# Mutating a minibinder against a bacterial DUF1851 protein

The starting design was a 64-residue minibinder that laid two helices against its target, a bacterial DUF1851 domain-containing protein. All structures and binding effects described here were computed, and none was tested experimentally.

Target sequence: MTTLADSTDFSKAHKRQRTYKACPPELIAKYRGRLPDVLVNTWEASGFQEFSDGFLWTVNPDELREVAADFPNNFQTEFIDVIFRTAFGDLIVSHKGKLYHLSAVTMRSDSLPDRLEHVLALHFGQKRFLDAIFFLNMFKKGLKRLGAPAEDEVYALVPAPAMGGDITADNLEKAKLRVYLNFLAQLQSKD

Starting binder sequence: DDIDEELNNFLKSALIVIKHDDDDDDDYEDEVIDEFVDFFGESYNIDKDDLKKIVEEKVEKLKQ

Predicted structure:
Amino acid sequence: MTTLADSTDFSKAHKRQRTYKACPPELIAKYRGRLPDVLVNTWEASGFQEFSDGFLWTVNPDELREVAADFPNNFQTEFIDVIFRTAFGDLIVSHKGKLYHLSAVTMRSDSLPDRLEHVLALHFGQKRFLDAIFFLNMFKKGLKRLGAPAEDEVYALVPAPAMGGDITADNLEKAKLRVYLNFLAQLQSKD
Amino acid sequence: DDIDEELNNFLKSALIVIKHDDDDDDDYEDEVIDEFVDFFGESYNIDKDDLKKIVEEKVEKLKQ
């Protein structure tokens, strides 16, 4: 069975990994055939994982659906599957067979390649893409100063860029994932 | 049509990477383009020289 670990570029980029939560069989049954096999196989073999000291996480797709729905988008809520999140709270969304990146740093929403194996090899597998799109260099600085984020934590930018804050490692603070993302969504989507 | 849409999805990411350096170093841009062309060309079995011309044109258009 092919898993995330079988992507050479992904594995080279993310040499440290650990299971942080077991995946219940009912989630395997729910998402088999709905999400890419490489992802569901990985949940079955290794549960939900944390990569690169908390930089990248696989997540239960049900847990952040409502948060993703509150960001400005054209998604139908019931079809939002959040499949990864980053240390900064970026979300990778599968929606009706298409993949999207919702950045918590830039607040951009961008289409990704449709095939997850391409995203693993390029977006998550190449240093240039990790640095430019997912702010890996800023994460490394945050890791050194703040220690690794827990499964319910992010590195928040304080003040948020939407409020005029600079995107710099000096402005990073640990925050609760859901609190921070709900705050960002309110800044973007409200009246 | 589907391949053209997929190319545009990849290019959005590549353009972010090119602009991230905030440097007019043509070697960096060429390296990113070559890396992308190699990846996309192998993935979709497209002639890399033809693909590179298309990608270079799209990148130049978006820099304007």

On binder helix 1, Phe10 rested against target Pro113, His118 and Leu122, while Val17 met target Arg128, Phe129, Ala132 and Ile133. On helix 2, Glu31 and Glu35 formed salt bridges with target Arg128, and Phe39 and Tyr44 touched target His118. Each candidate was made from the best design so far, called the parent, and compared with it.

## 1. S13M

Binder Ser13, on helix 1, hydrogen-bonded to target His123 and touched Phe129. The predicted effect of S13M was to weaken binding, so the starting design remained the parent. The candidate could not be placed reliably on the target, which left methionine's contacts unknown.

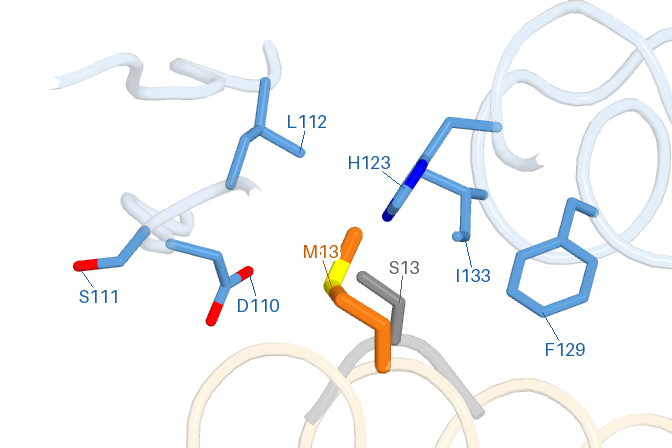
S13M is shown with the old side chain in gray, the new one in orange and target residues, including His123 and Phe129, in blue. Only one of the repeated predictions is pictured each time, with dashes for its possible hydrogen bonds; the text counts only contacts that most of the models share.

## 2. S13F

The same serine, beside target His123 and Phe129, next became phenylalanine. The S13F candidate's predicted affinity rose above the parent's, and it became the new parent.

Phe13 lost the hydrogen bond but kept both neighbors and reached target Asp110, Ser111, Leu112 and Ile133. Elsewhere, binder Phe10 gained target His123 and binder Lys12 hydrogen-bonded to Ser111, while binder Glu5 and Ile16 lost target Lys98 and Ile133, respectively. Since methionine had not helped, the flat, rigid ring probably mattered more than hydrophobicity alone.

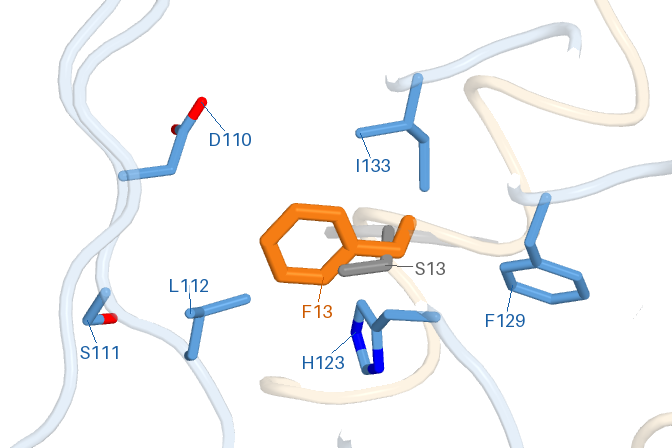
S13F is shown with target Asp110, Ser111, Leu112, His123, Phe129 and Ile133.

## 3. E35Q

Binder Glu35, on helix 2, formed a salt bridge with target Arg128. There was reason to expect that E35Q made binding weaker, and it was dropped. No trustworthy pose emerged, but glutamine is neutral and about the size of glutamate, so the lost charge was a plausible cause.

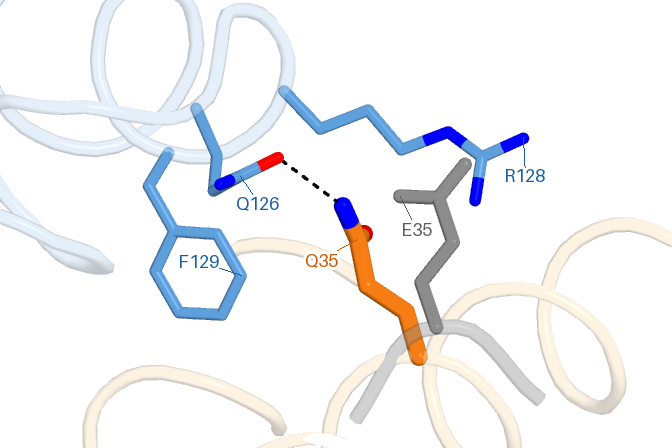
E35Q is shown with target Gln126, Arg128 and Phe129.

## 4. K12Q

Binder Lys12, on helix 1, hydrogen-bonded to the side chain and backbone of target Ser111. By prediction, K12Q left the binder holding the target less tightly, and the parent stayed. The candidate's placement was uncertain. Glutamine can also donate hydrogen bonds, but it may have lacked the necessary reach or charge.

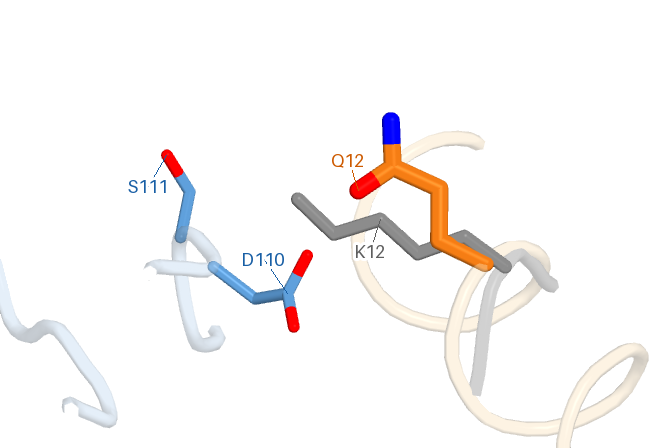
K12Q is shown beside target Asp110 and Ser111.

## 5. E6M

Binder Glu6, on helix 1, lay near another negative charge, target Asp114. Carrying E6M, the binder was expected to attach far less firmly, and the mutation was discarded. The model gave no dependable pose. Removing an apparent repulsion might have been expected to help, so the parent's contacts did not explain this result.

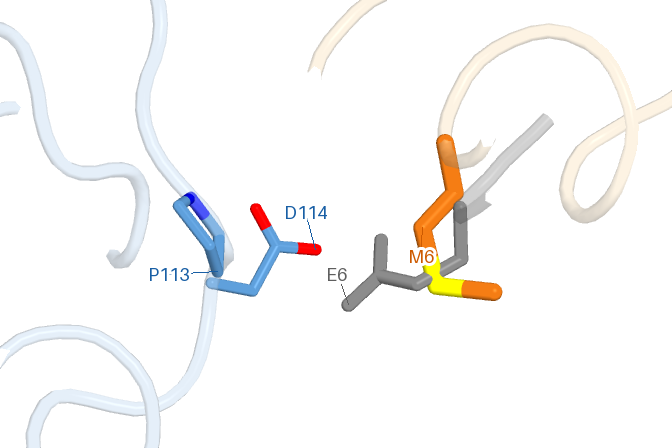
E6M is shown beside target Pro113 and Asp114.

## 6. E6F

Binder Glu6, still near target Asp114, was then exchanged for an aromatic ring. What E6F did to computed binding was weaken it greatly, and the parent was kept. Again the complex was poorly defined. The similar results with methionine and phenylalanine suggested that this position did not suit a hydrophobic side chain.

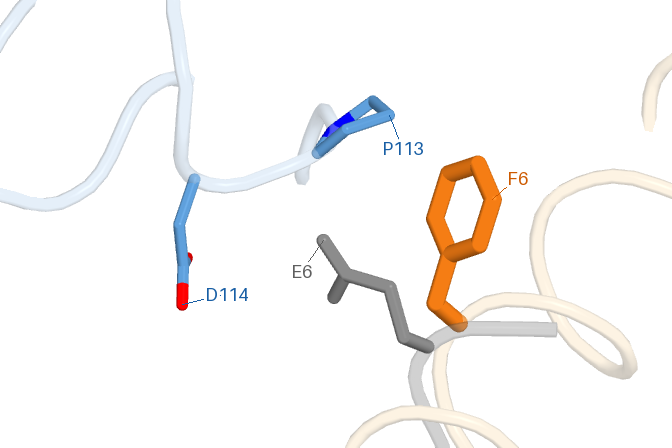
E6F, laid onto the earlier design's pose, is shown with target Pro113 and Asp114.

## 7. N9A

Binder Asn9, on helix 1, hydrogen-bonded to target Ser111. The N9A candidate's predicted affinity sank below the parent's, and it was set aside. Its contacts could not be assigned with confidence, but alanine's methyl group offers no hydrogen bond and little reach, which may have accounted for the loss.

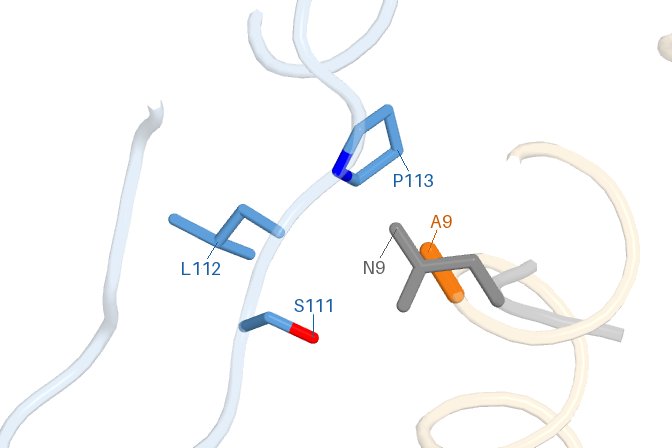
N9A is shown with target Ser111, Leu112 and Pro113.

## 8. N9K

The same asparagine, partner to target Ser111, next became lysine. There was reason to expect that N9K made binding much stronger, and S13F+N9K became the parent.

Lys9 lay along target Ser111 and Leu112 and formed a salt bridge with Asp114. Binder Lys12 traded its hydrogen bonds to Ser111 for packing and a salt bridge with target Asp110, and binder Glu6 settled against Asp114. The new charge pairs probably outweighed the closeness of Lys9 to the positive target Lys98.

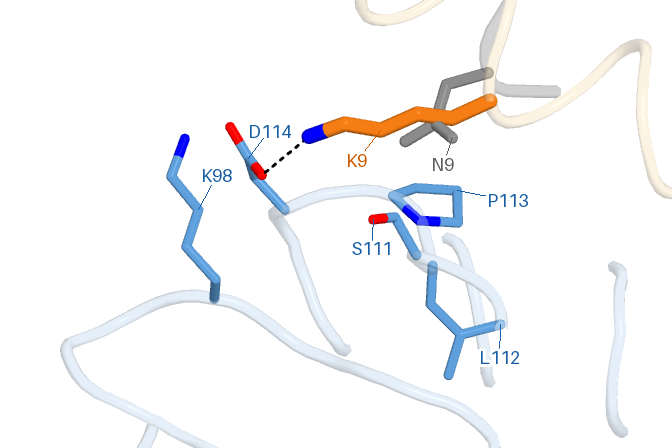
N9K is shown with target Lys98, Ser111, Leu112, Pro113 and Asp114.

## 9. E6K

Binder Glu6 now touched target Pro113 and Asp114, hydrogen-bonding to the latter's backbone despite their like charges. In the prediction, E6K left the binder gripping far less tightly, so it was rejected. No reliable arrangement was found. Lysine, like methionine and phenylalanine, cannot replace glutamate as a strong hydrogen-bond acceptor, which may explain why all three fared poorly.

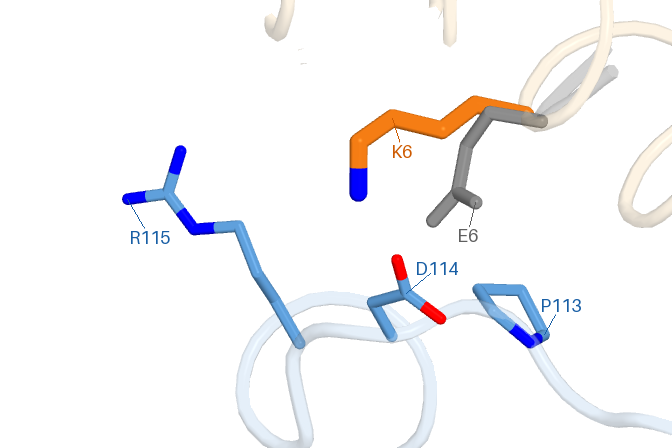
E6K, laid onto the earlier design's pose, is shown with target Pro113, Asp114 and Arg115.

## 10. F13E

In this parent, binder Phe13 contacted target Asp110, Leu112, His123 and Ile133. With F13E, the binder was predicted to attach much less firmly, and phenylalanine stayed. The pose was unresolved, but a carboxylate would probably be costly to bury beside hydrophobic side chains and the acidic Asp110.

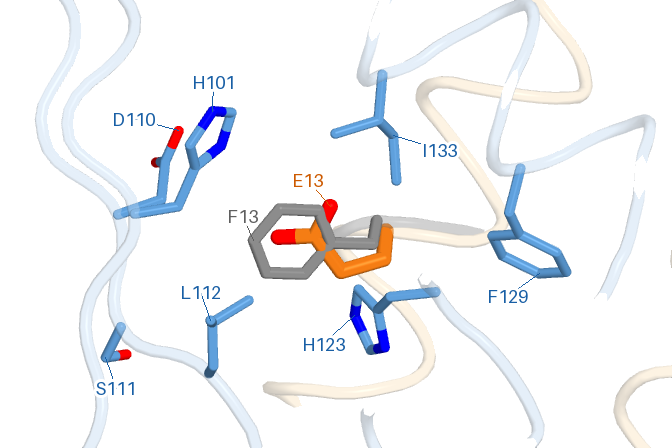
F13E is shown among target residues including Asp110, Leu112, His123 and Ile133.

## 11. F10I

Binder Phe10, on helix 1, nestled among target Pro113, His118, Leu122 and His123. The modeled effect of F10I was to weaken binding sharply, and the parent was retained. Ile10 reached only Pro113. Although hydrophobic, the shorter, branched side chain apparently could not span the surface that the ring had covered.

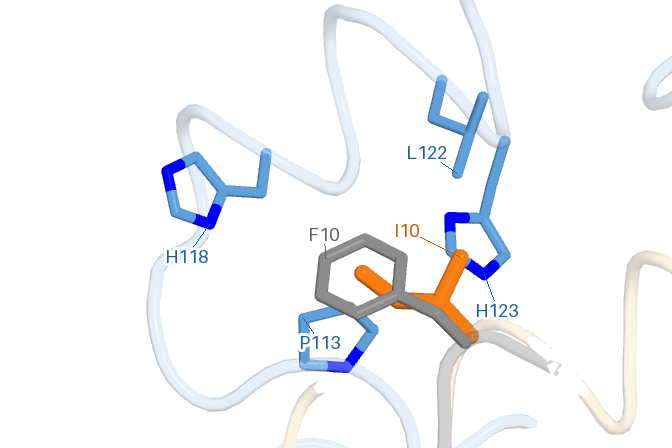
F10I is shown with target Pro113, His118, Leu122 and His123.

## 12. S43F

Binder Ser43, on helix 2, touched target His118. The S43F candidate's computed affinity climbed far above the parent's, and S13F+N9K+S43F was carried forward.

Phe43 covered both target His118 and Ala121. Nearby, binder Phe39 left His118 and gained target Asp9 and Gln126, while on helix 1 Glu6 lost target Pro113. The added ring probably filled space that serine had left open and helped seat helix 2.

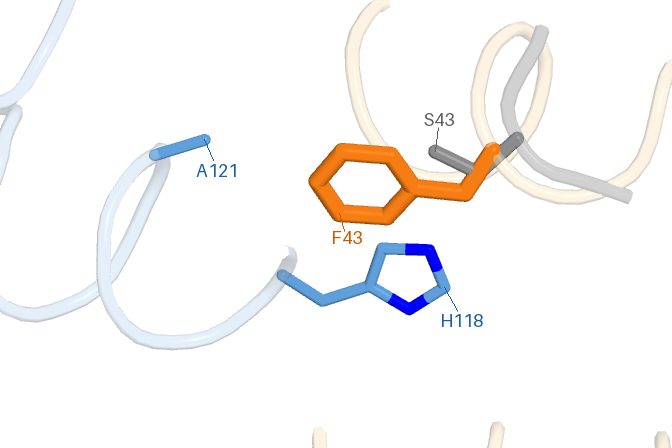
S43F is shown beside target His118 and Ala121.

## 13. F39V

Binder Phe39, on helix 2, now lay against target Asp9, Ala121, Leu122 and Gln126. There was reason to expect far weaker binding from F39V, and it was not kept. Val39 retained only Leu122, and new packing between binder Glu35 and target Arg128 did not compensate. Valine was probably too small for this patch.

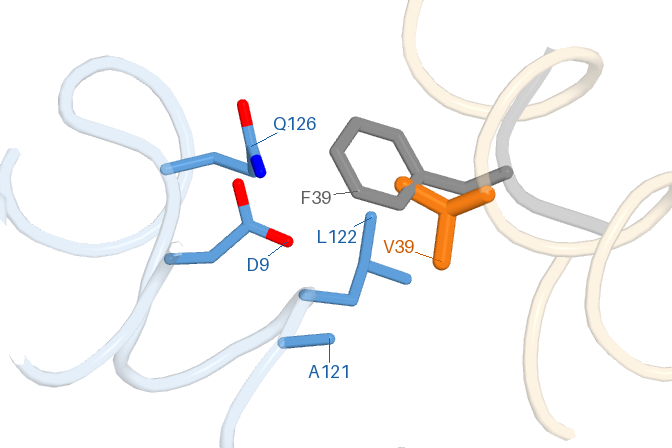
F39V is shown with target Asp9, Ala121, Leu122 and Gln126.

## 14. E35D

Binder Glu35 touched target Gln126 while pairing with Arg128. As modeled, E35D left the binder attached less tightly, and the parent stood. Asp35 kept the salt bridge but lost Gln126, while binder Val32 gained contact with Arg128. Taken with E35Q, this suggested that both the length and the charge of glutamate mattered.

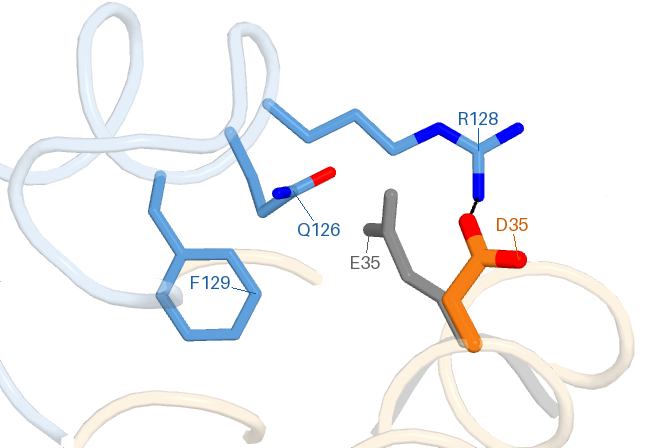
E35D is shown with target Gln126, Arg128 and Phe129.

## 15. I16K

Binder Ile16, on helix 1, rested against target Ala132. Carrying I16K, the binder was expected to attach about as firmly, so the parent was unchanged. Lys16 formed a salt bridge with target Asp110 and touched Ile133, but also approached the positive target Arg108. Attraction and repulsion may have roughly canceled.

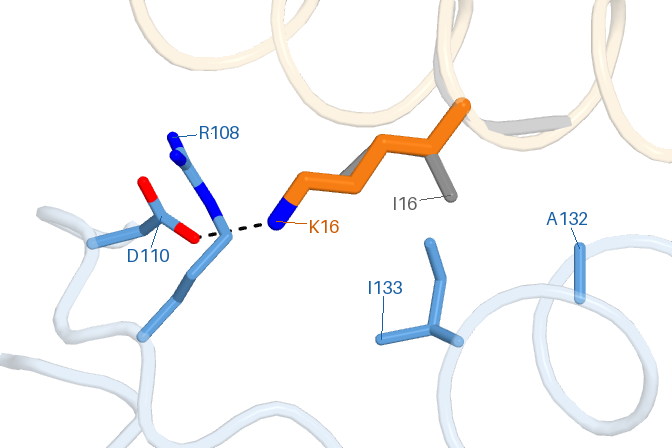
I16K is shown with target Arg108, Asp110, Ala132 and Ile133.

## 16. V17Q

Binder Val17, on helix 1, sat among target Arg128, Phe129, Ala132 and Ile133. What V17Q did to predicted binding was weaken it severely, and valine was retained. The candidate had no convincing placement. A longer, polar side chain was probably a poor match for this largely hydrophobic spot.

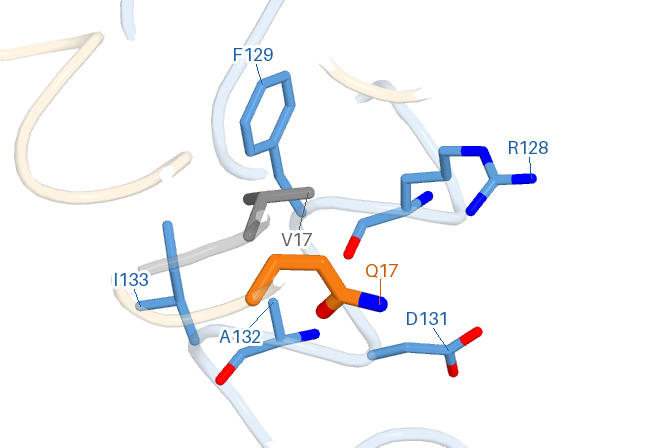
V17Q is shown with target Arg128, Phe129, Asp131, Ala132 and Ile133.

## 17. F43Y

Binder Phe43 covered target His118 and Ala121, and tyrosine added a hydroxyl to its ring. The F43Y candidate's predicted affinity fell far below the parent's, and it was dropped.

Tyr43 kept the same neighbors, while binder Phe13 gained target Phe129 and binder Lys12 lost its packing against Asp110. These small shifts did not explain so large a loss. One possibility was that the hydroxyl shed water without finding a hydrogen-bond partner.

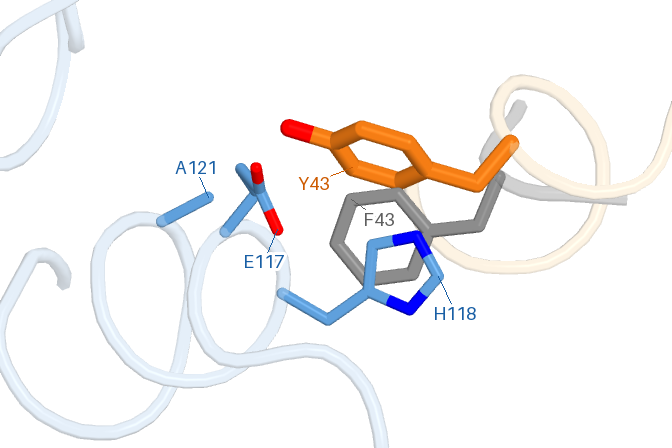
F43Y is shown with target Glu117, His118 and Ala121.

## 18. H20K

Binder His20, on helix 1, touched target Ala132. There was reason to expect that H20K made binding neither appreciably stronger nor weaker, and the parent stayed. Lys20 also touched Ala132, suggesting that this contact did not require histidine's ring.

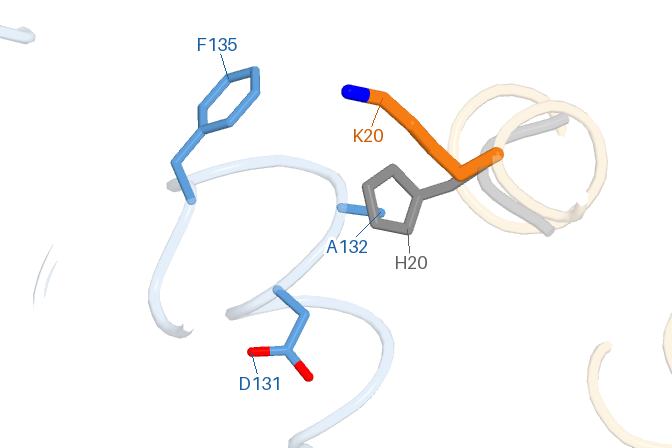
H20K is shown with target Asp131, Ala132 and Phe135.

## What this target wants from a binder

The best design was S13F+N9K+S43F, with a confidently modeled interface and far stronger predicted binding than the start.

Final binder sequence: DDIDEELNKFLKFALIVIKHDDDDDDDYEDEVIDEFVDFFGEFYNIDKDDLKKIVEEKVEKLKQ

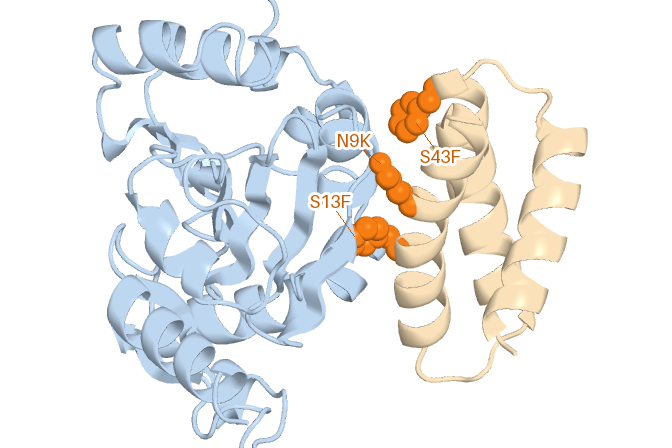
The final complex is shown with the target in pale blue, the binder in pale orange and the side chains changed by S13F+N9K+S43F as orange spheres.

The predictions favored a hydrophobic center built on phenylalanines at binder positions 10, 13, 39 and 43. These covered the target surface around Leu112, Pro113, His118, Ala121, Leu122 and His123, while a compact binder Val17 met target Phe129 and Ile133.

Around that center, they favored well-placed charges: binder Lys9 and Lys12 facing target Asp114 and Asp110, and a full-length binder Glu35 reaching target Gln126 and Arg128. They also favored keeping binder Glu6, which hydrogen-bonded to the backbone of target Asp114 despite the like charge. Binder positions 16 and 20 accepted lysine with little predicted change.

The predictions argued against smaller, branched side chains at binder positions 10 and 39, methionine or glutamate at 13, glutamine at 17 and even an added hydroxyl at 43. They likewise disfavored neutralizing binder Lys12, neutralizing or shortening Glu35, and making position 6 hydrophobic or positive.